Designing a nanobody against wasp profilin

The target is profilin from the wasp genus Vespula, a small protein of a family best known for binding actin. The chain modelled here may be only one domain of it.

Target sequence: MAMLVGQQPLSAVFKIVTLWVSKEELAKLVQGFAEQDILTSSGVTLAGNRYIYLSGTDRVIRAKLGKVGVHCMKTTQAVVVSLYEDPIQPQQAASVVEKLGDYLVSCGY

The site is mostly one face of helix, formed by Gln92, Val96, Lys99, Leu100, Tyr103, Leu104, Ser106 and Cys107. Strand residues Met3 and Gln7 and loop residues Met1, Phe14, Ile16, Ile88 and Tyr109 surround it. Much of this surface is nonpolar, with a positive charge at Lys99 and an aromatic ring at Tyr103. All the structures and binding effects described here are computed; none has been measured.

The binder is a nanobody, a single antibody domain that meets its target mainly through three loops, CDR1, CDR2 and CDR3. Residues are numbered sequentially along the chain, not by an antibody scheme.

Starting binder sequence: EVQLVESGGGLVQAGESLRLSCAASGSLDGFLLLGWYRQPPGKQREGVAAILVLDSLVYAESVKGRFAISKANAKNTVYLQMNSLRPEDTAVYYCKVLLGPRDYWGQGTQVTVSS

Modelled complex:
């Protein structure tokens, strides 16, 4: 499971694997929490891979490409991203991402 | 099944230092978060400082520059060095550990800072 945390212009980057998300990819992801049409039409692009948008709220985005699922959570100053695949289930990835996000919010991030 | 025990709290005067310890009964390998919350009197619990996976450090703005979080892997212990303490730092401090999907919490240690 890989995780990435960041937010423009101040970002906390948090990686389990070496995965470089461009500033452009991050900007579209952040915008997509408020404007879902951007993601439904163009997908969720992370490190050059385009994931198919599945669902979202103003705080959560879910996407998928083949076996790999993506769960993103927006906080006040950061975005927590998890990439996961079997044996990790979507609910497990969501739980982990949201616990980390909640802690960041509790610190003002 | 990890148990967390906090220690090091107490009563101090403003400007003094304390070091909190959180000893885990088992390995902290694979942690996603090792950190501290605090609950000031009459207020909601708030995050203080944490070590995230890949050893990234996070600090609440109110403690940045005064508090330092660290860990000793061989001892399965997380520390919070609290310098230049202020009366508003008065709270019950709780250790929190996230290992995969599981949350573990300590029972808390009281820190009281008098003016």
């Amino acid at each position: 499971m890989a995780m990435l945390v960041g937010q423009q212009p101040l970002s906390a980057v948090f990686k389990i694997v070496t995965l470089w998300v461009s500033k452009e990819e991050l900007a579209k992801l952040v915008q997509g929490f408020a404007e879902q049409d951007i993601l439904t039409s163009s997908g969720v692009t992370l490190a050059g891979n385009r994931y198919i948008y599945l669902s979202g709220t103003d705080r959560v985005i879910r996407a998928k490409l083949g076996k790999v699922g993506v769960h993103c959570m927006k906080t006040t100053q950061a975005v927590v991203v998890s990439l996961y695949e079997d044996p990790i289930q979507p609910q497990q990835a969501a739980s982990v991402v949201e616990k980390l996000g909640d802690y960041l919010v509790s610190c003002g991030y | 099944e990890v148990q967390l025990v906090e220690s090091g709290g107490g009563l101090v005067q403003a400007g003094e230092s304390l070091r909190l310890s959180c000893a885990a009964s088992g390995s902290l390998d694979g942690f996603l978060l090792l950190g501290w919350y605090r609950q000031p009197p009459g207020k909601q619990r708030e995050g203080v400082a944490a070590i995230l996976v890949l050893d990234s450090l996070v600090y609440a703005e109110s403690v940045k520059g005064r508090f330092a979080i660290s860990k000793a892997n061989a001892k399965n212990t997380v520390y919070l060095q609290m310098n230049s303490l202020r009366p508003e730092d008065t709270a019950v401090y709780y250790c929190k550990v996230l290992l995969g999907p599981r949350d573990y919490w300590g029972q808390g240690t009281q820190v009281t800072v008098s003016s």

In the starting model, CDR1 sets Leu32 against Val96 and Leu33 against Leu100 and Tyr103. CDR2 covers Ile16, Tyr103, Leu104, Cys107 and Tyr109, while CDR3 reaches Lys99 and Leu100. This is the first parent sequence, and it stays the parent until a variant is predicted to bind better.

The first variant carries four mutations: Leu33 to Asp, Leu54 to Gly, Tyr59 to Phe and Pro101 to Val. In the parent, Leu33 packs against Leu100 and Tyr103, Leu54 covers Ile16, Tyr59 grazes Tyr109, and the backbone of Pro101 hydrogen-bonds to Lys99. The variant is predicted to bind far worse, and the parent is kept. Its placement on the target is too uncertain to read new contacts. A likely contributor is Asp33, which would put a negative charge against a largely nonpolar patch.

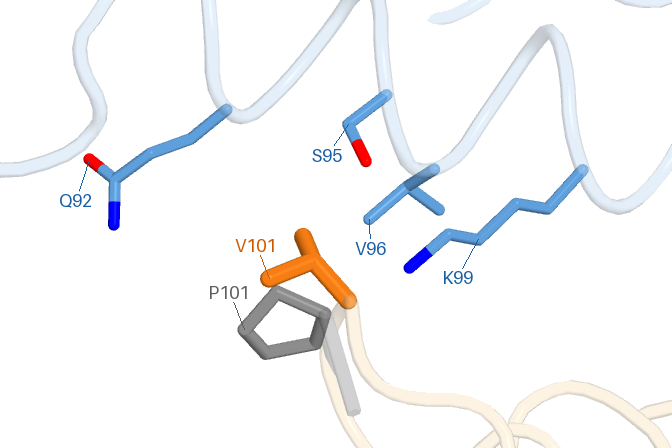
Pro101 to Val, laid onto the parent's pose, with the old side chain in gray, the new one in orange and the target's Gln92, Ser95, Val96 and Lys99 in blue. Each close-up shows one of several predicted models, with close polar atoms joined by dashes; a bond that most other predictions lack is treated as absent in the text.

The next variant combines Ser56 to Tyr, Tyr59 to His and Gly100 to Ile. Ser56 has no steady contact in the parent, Tyr59 only grazes Tyr109, and Gly100 lightly touches Val96. The predicted effect is close to nil, so the parent stays. Ile100 now rests on Phe14 and the backbone of His59 hydrogen-bonds to Tyr109, but Pro101 loses its backbone bond to Lys99 and Tyr56 finds no steady partner. Gains and losses may simply cancel.

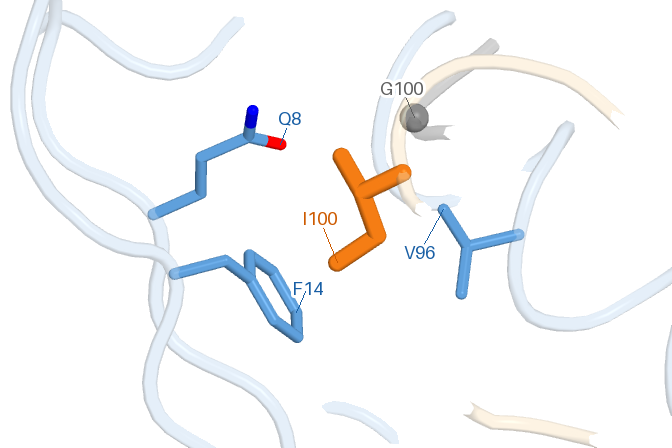
Gly100 to Ile, with the target's Gln8, Phe14 and Val96.

Four CDR2 mutations come next: Leu52 to Val, Val53 to Met, Ser56 to Leu and Val58 to Trp. Leu52 lies at the edge of Leu104, Val53 packs on Ile16, and Val58 sits among Leu104, Cys107 and Tyr109. By the score this variant is far inferior to the parent, which remains. The model gives no dependable placement. Trp58 is much larger than the valine it replaces and may not fit, though the four changes cannot be separated.

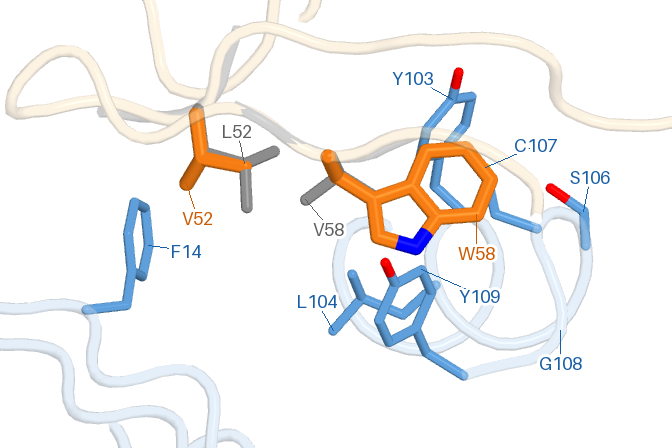
Val58 to Trp and Leu52 to Val, laid onto the parent's pose, near the target's Phe14, Tyr103, Leu104, Ser106, Cys107, Gly108 and Tyr109.

Another variant has Ala50 to Leu, Leu52 to Phe and Tyr59 to Asn. The parent's Ala50 packs against Tyr103, while Leu52 and Tyr59 make only slight contact with Leu104 and Tyr109. The predicted effect is strongly negative, and the parent is unchanged. Since the new pose is unreliable, the cause is open, but larger side chains at both 50 and 52 could crowd the surface around Tyr103.

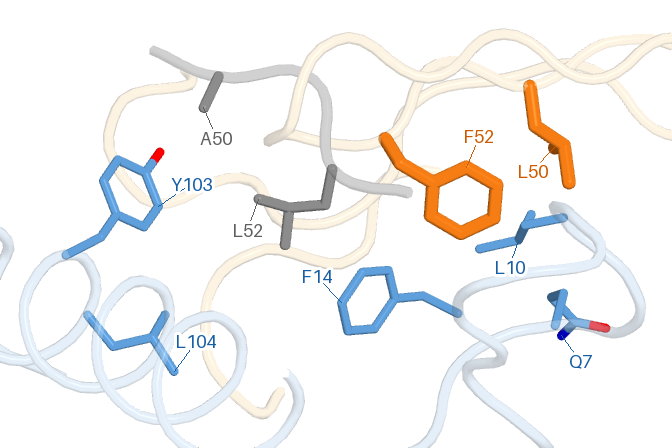
Leu52 to Phe and Ala50 to Leu, with the target's Gln7, Leu10, Phe14, Tyr103 and Leu104.

Here the mutations are Leu52 to Asp, Val53 to Trp and Leu98 to Asp. Leu98, in CDR3, packs on Lys99 and Leu100; Val53 covers Ile16, and Leu52 brushes Leu104. The variant is predicted to bind much worse, so the parent holds. No trustworthy set of contacts emerges. The two aspartates probably cost nonpolar contact, even though one of them starts near the positive Lys99.

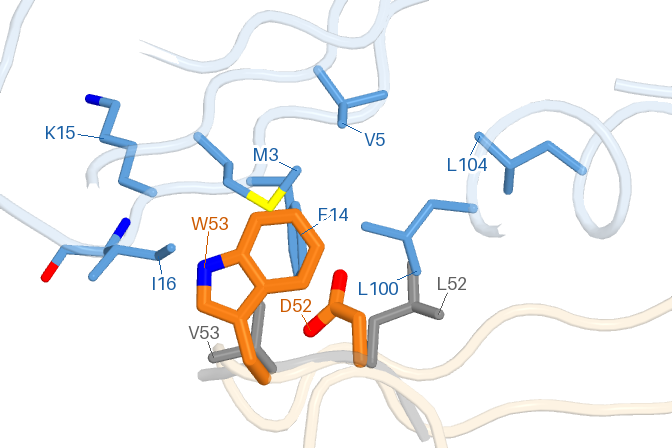
Val53 to Trp and Leu52 to Asp, laid onto the parent's pose, near the target's Met3, Val5, Phe14, Lys15, Ile16, Leu100 and Leu104.

Ala50 to Leu returns in the next variant, with Leu52 to Val, Leu54 to Thr and Ser56 to Ala. Ala50 lies on Tyr103, Leu54 on Ile16 and Leu52 beside Leu104, while Ser56 has no settled contact. Again the variant is far inferior by the score and the parent stands. The interface cannot be read with confidence. Leu50 may be too large, as it may have been before, but both variants carry other changes.

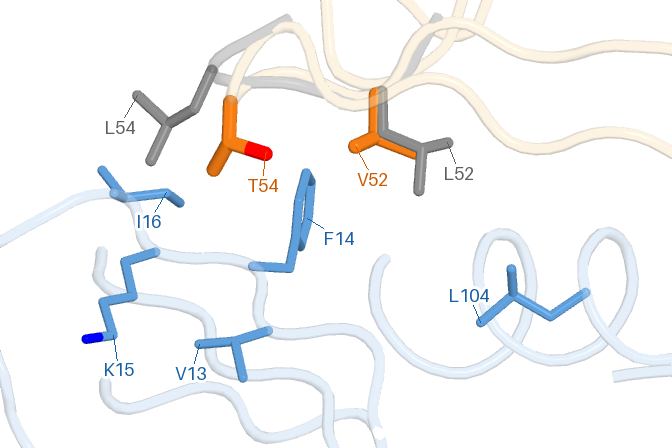
Leu54 to Thr and Leu52 to Val, laid onto the parent's pose, with the target's Val13, Phe14, Lys15, Ile16 and Leu104.

The following variant makes Leu33 to Ala, Val53 to Ile, Leu54 to Gly and Pro101 to Arg. Leu33 touches Leu100 and Tyr103, Val53 and Leu54 both pack on Ile16, and the backbone of Pro101 bonds to Lys99. It is predicted to bind worse, by a plain margin, and the parent is retained. Its contacts are not resolved reliably. Arg101 may suffer from bringing a second positive charge near Lys99.

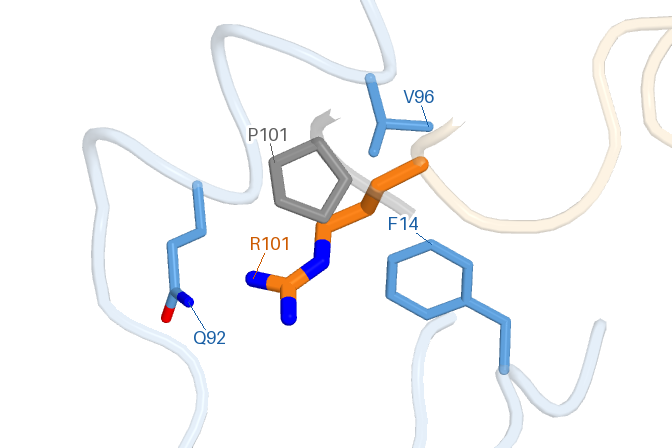
Pro101 to Arg, with the target's Phe14, Gln92 and Val96.

A close relative keeps Leu33 to Ala, Val53 to Ile and Pro101 to Arg, leaves Leu54 alone, and adds Ser56 to Val. Ser56 has no steady contact to lose; the other three start from the contacts just described. This variant is predicted to bind far worse than the parent, which is kept. With no firm pose, nothing explains why its deficit is larger than its relative's, though the same clash of charge near Lys99 remains possible.

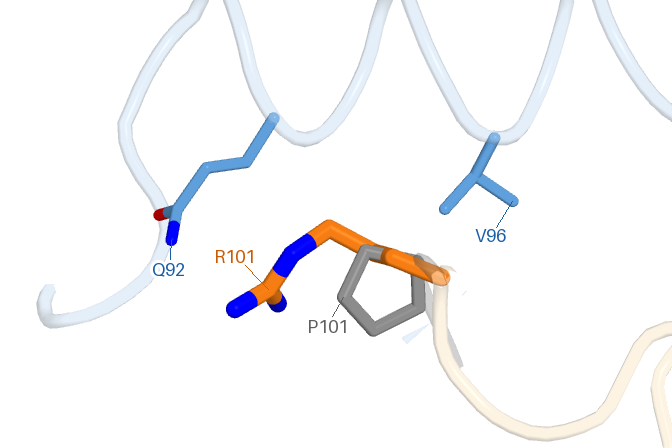
Pro101 to Arg in the second combination, with the target's Gln92 and Val96.

Val53 to Pro, Tyr59 to Ile and Leu98 to Glu form the next set. In the parent, Val53 packs on Ile16, Tyr59 grazes Tyr109, and Leu98 covers Lys99 and Leu100. The predicted effect is negative and large, leaving the parent in place. The binder's position is again uncertain. As with aspartate earlier, an acid at 98 probably gives up nonpolar contact with Leu100, although Pro53 may also disturb its loop.

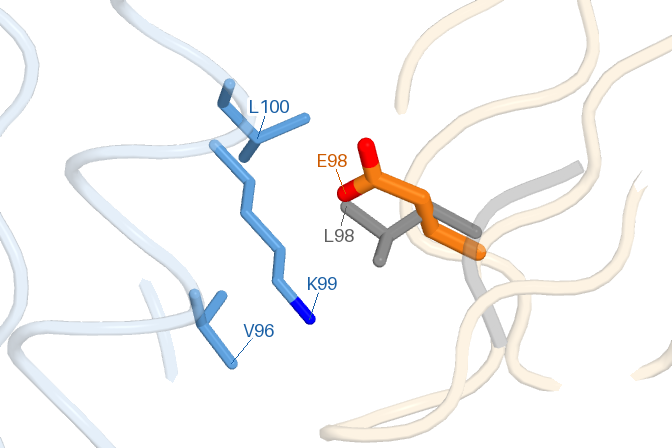
Leu98 to Glu, with the target's Val96, Lys99 and Leu100.

The next variant has Leu32 to Ile, Leu33 to Ala and Lys96 to Arg. Leu32 packs on Val96, Leu33 on Leu100 and Tyr103, and Lys96, in CDR3, has no steady contact. This variant is predicted to bind better and becomes the new parent sequence. Ile32 spans Ile16, Val96 and Leu100, Ala33 keeps Tyr103, and Arg96 also packs on Tyr103. Leu52 gains Leu104, while Pro101 loses its backbone bond to Lys99. Arginine's suitability for packing on an aromatic ring may help, but the three mutations are not separated.

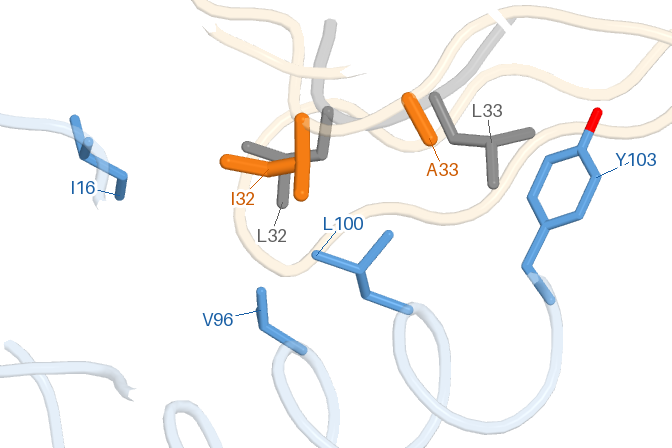
Leu32 to Ile and Leu33 to Ala, with the target's Ile16, Val96, Leu100 and Tyr103.

From this new parent, a variant takes Ile32 to Leu, Leu34 to Phe, Gly35 to Pro and Ala50 to Val. Ile32 holds Ile16, Val96 and Leu100; Leu34 and Gly35 lightly touch Tyr103, and Ala50 packs on it. By the score the variant is far inferior, and the parent is kept. No contacts can be assigned with confidence. Proline at 35 may strain the loop, since it restricts the backbone far more than glycine.

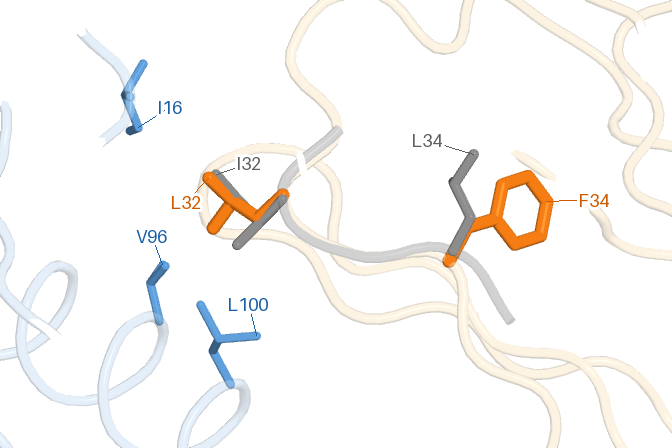
Ile32 to Leu and Leu34 to Phe, laid onto the parent's pose, with the target's Ile16, Val96 and Leu100.

CDR2 then changes at four places: Val53 to Ile, Ser56 to Tyr, Val58 to Ile and Tyr59 to His. In the current parent, Val53 barely reaches Ile16, Ser56 contacts nothing steadily, Val58 packs on Cys107 and Tyr109, and Tyr59 lightly touches the same two. The predicted effect is positive, and this variant becomes the parent. Ile53 packs on Val13, Tyr56 on Lys15, and Ile58 on Leu104, Cys107 and Tyr109. The backbone of His59 bonds to Tyr109, and Ala60 gains Cys107. Larger nonpolar side chains probably cover more surface, but credit belongs to the set.

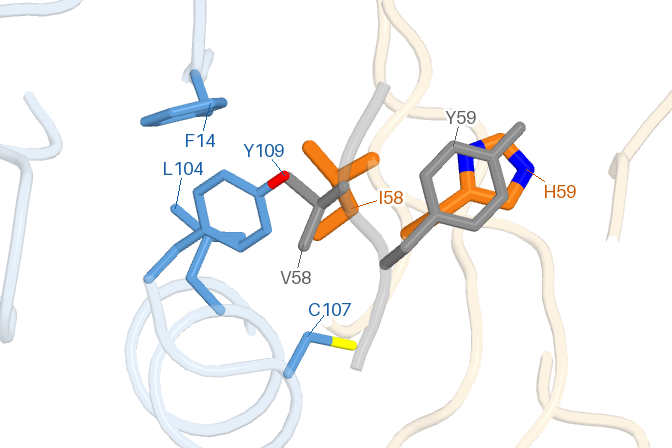
Val58 to Ile and Tyr59 to His, with the target's Phe14, Leu104, Cys107 and Tyr109.

Next come Ala33 to Pro, Gly35 to Asp, Ile53 to Leu and Leu54 to Met. Ala33 packs on Tyr103, which Gly35 also grazes, while Ile53 lies on Val13 and Leu54 on Lys15. The variant is predicted to bind far worse, so the parent remains. Its pose is not dependable. Proline and a charged side chain so close together in CDR1 are plausible causes; the CDR2 changes are milder in size and polarity.

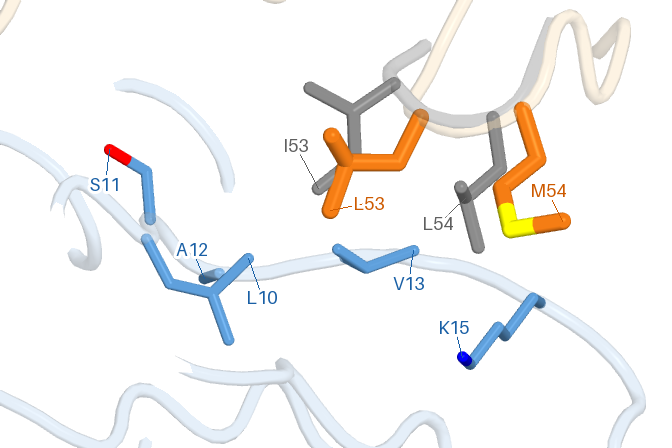
Ile53 to Leu and Leu54 to Met, laid onto the parent's pose, with the target's Leu10, Ser11, Ala12, Val13 and Lys15.

Another combination is Ile32 to Leu, Leu54 to Gly, His59 to Tyr and Gly100 to Arg. Ile32 now packs on Ser11 and Leu100, Leu54 on Lys15, the backbone of His59 bonds to Tyr109, and Gly100 grazes Val96. The variant is inferior by the score, plainly though not drastically, and the parent is kept. Leu32 and Arg100 both pack on Phe14 and Val96, Tyr59 preserves the backbone bond, and Gly54 has no steady contact. Tyr37 gains Ser106, Ile53 gains Phe14 and Tyr56 gains Met1, but Leu52 loses Leu104 and Ala60 loses Cys107. A charged arginine may suit this nonpolar neighborhood poorly.

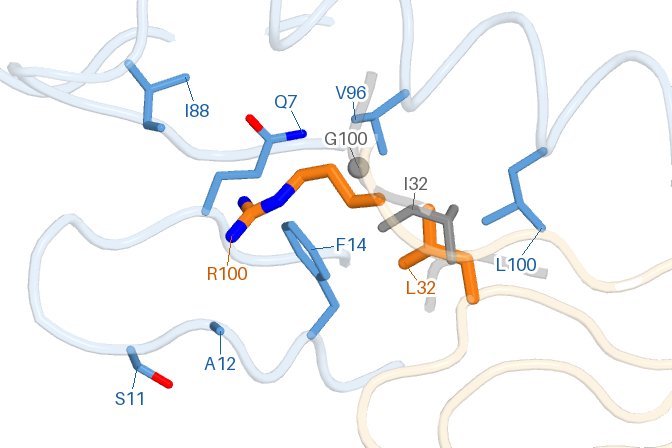
Ile32 to Leu and Gly100 to Arg, with the target's Gln7, Ser11, Ala12, Phe14, Ile88, Val96 and Leu100.

Leu54 to Gly appears again, now with Gly100 to Ile and Pro101 to Leu. Leu54 packs on Lys15, Gly100 lightly touches Val96, and Pro101 makes slight contact with Val96 and Lys99. This variant is predicted to bind better and becomes the parent. The binder shifts on the target: Ile100 packs on Met1, Leu101 on Gln92, and Gly54 only brushes Ile16. Ile32 gains Met3 and Leu98 gains Val96. The added nonpolar side chains in CDR3 probably suit this surface, though their shares cannot be told apart.

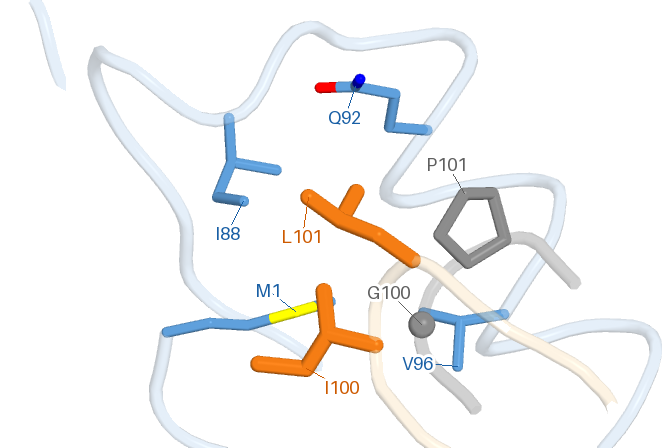
Pro101 to Leu and Gly100 to Ile, with the target's Met1, Ile88, Gln92 and Val96.

The mutations now are Ile32 to Leu, Tyr56 to Gln, His59 to Tyr and Arg96 to Lys. After the shift, Ile32 packs on Met3, Val96 and Leu100, Tyr56 on Phe14 and Arg96 on Tyr103, while the backbone of His59 bonds to Tyr109. The predicted effect is strongly negative, and the parent stays. Leu32 only grazes Val96 and Leu100, Gln56 grazes the target's Leu4, and Tyr59 loses the backbone bond, though Lys96 still packs on Tyr103. Contacts from Ala60 to Cys107, Leu98 to Val96 and Ile100 to Met1 also vanish. Part of the loss may come from Gln56, which lacks the aromatic ring that met Phe14.

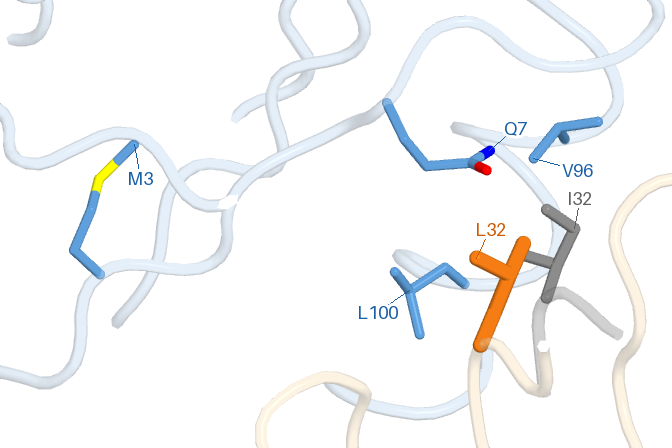
Ile32 to Leu, with the target's Met3, Gln7, Val96 and Leu100.

A further variant joins Leu34 to Arg, Leu52 to Tyr, Tyr56 to Phe and Ile100 to Leu. Leu34 touches Tyr103 slightly, Leu52 packs on Leu104, Tyr56 on Phe14 and Ile100 on Met1. It is predicted to bind far worse, and the parent is unchanged. The model offers no reliable pose. Arg34 and Tyr52 are the larger departures in charge or size, so they are likelier causes than the two conservative swaps, but this is not tested separately.

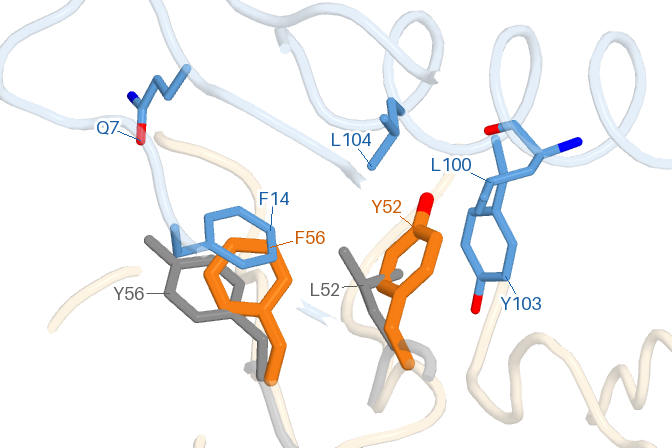
Leu52 to Tyr and Tyr56 to Phe, laid onto the parent's pose, with the target's Gln7, Phe14, Leu100, Tyr103 and Leu104.

The next set is Ala50 to Gly, Leu98 to Val and Ile100 to Met. Ala50 packs on Tyr103, Leu98 on Val96, Lys99 and Leu100, and Ile100 on Met1. The variant is inferior by the score, by a plain margin, and the parent is kept. Gly50 only grazes Tyr103 and Val98 keeps just Lys99, while Met100 packs on Val96 and its backbone bonds to Lys99. Ile32 trades Met3 for Lys99, and Tyr37 gains packing and a hydrogen bond with Ser106, but Gly47 loses its backbone bond to Ser106 and Tyr56 loses Phe14. The smaller side chains at 50 and 98 probably cover too little.

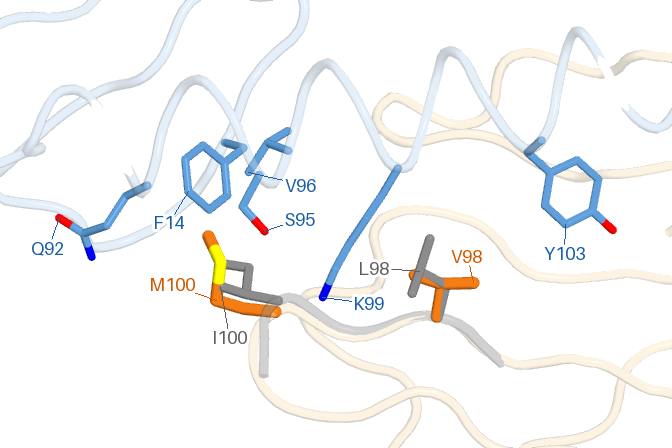
Ile100 to Met and Leu98 to Val, with the old binder laid onto the new pose, near the target's Phe14, Gln92, Ser95, Val96, Lys99 and Tyr103.

The best design overall is therefore the parent used for these last three comparisons, the one that gained Gly54, Ile100 and Leu101. It is predicted to bind far better than the starting binder.

Final binder sequence: EVQLVESGGGLVQAGESLRLSCAASGSLDGFIALGWYRQPPGKQREGVAAILIGDYLIHAESVKGRFAISKANAKNTVYLQMNSLRPEDTAVYYCRVLLILRDYWGQGTQVTVSS

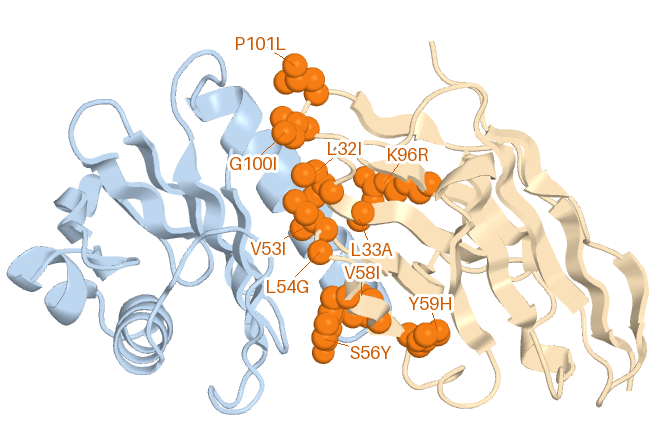
The whole final complex, with the target in pale blue, the binder in pale orange and the side chains that differ from the start as orange spheres.

What this target wants, as far as the predictions show, is a closely fitted nonpolar surface with a few well-placed polar contacts. In CDR1, they favor isoleucine at 32, against Met3, Val96 and Leu100; every variant that returns it to leucine scores worse, always alongside other changes. Alanine at 33 suits Tyr103 in the final design, whereas aspartate and proline appear only in losing sets. Leu34 and Gly35 are best left alone.

In CDR2, position 50 favors alanine: leucine, valine and glycine all occur in weaker variants. Leucine at 52 meets Leu104, and no replacement tried there accompanies a gain. Isoleucine at 53 and 58 and tyrosine at 56 belong to an improved set, although Ile53 also appears in losing ones and Tyr56 in a neutral one. Glycine at 54 is tolerated rather than proven helpful. At 59, histidine's value seems to lie in its backbone bond to Tyr109, which tyrosine can also make.

In CDR3, the predictions favor arginine at 96 against Tyr103, leucine at 98 across Val96, Lys99 and Leu100, isoleucine at 100 against Met1, and leucine at 101 against Gln92. Avoid acids at 98 and, more tentatively, arginine at 100 or 101. Asp103 is worth keeping for its salt bridge with Lys99. So are the framework contacts: backbone bonds from Trp36 and Ala49 to Tyr103 and from Gly47 to Ser106, and the hydrogen bond from Lys64 to Tyr109. Because nearly every lesson comes from mutations made together, single changes would be the clearest next test.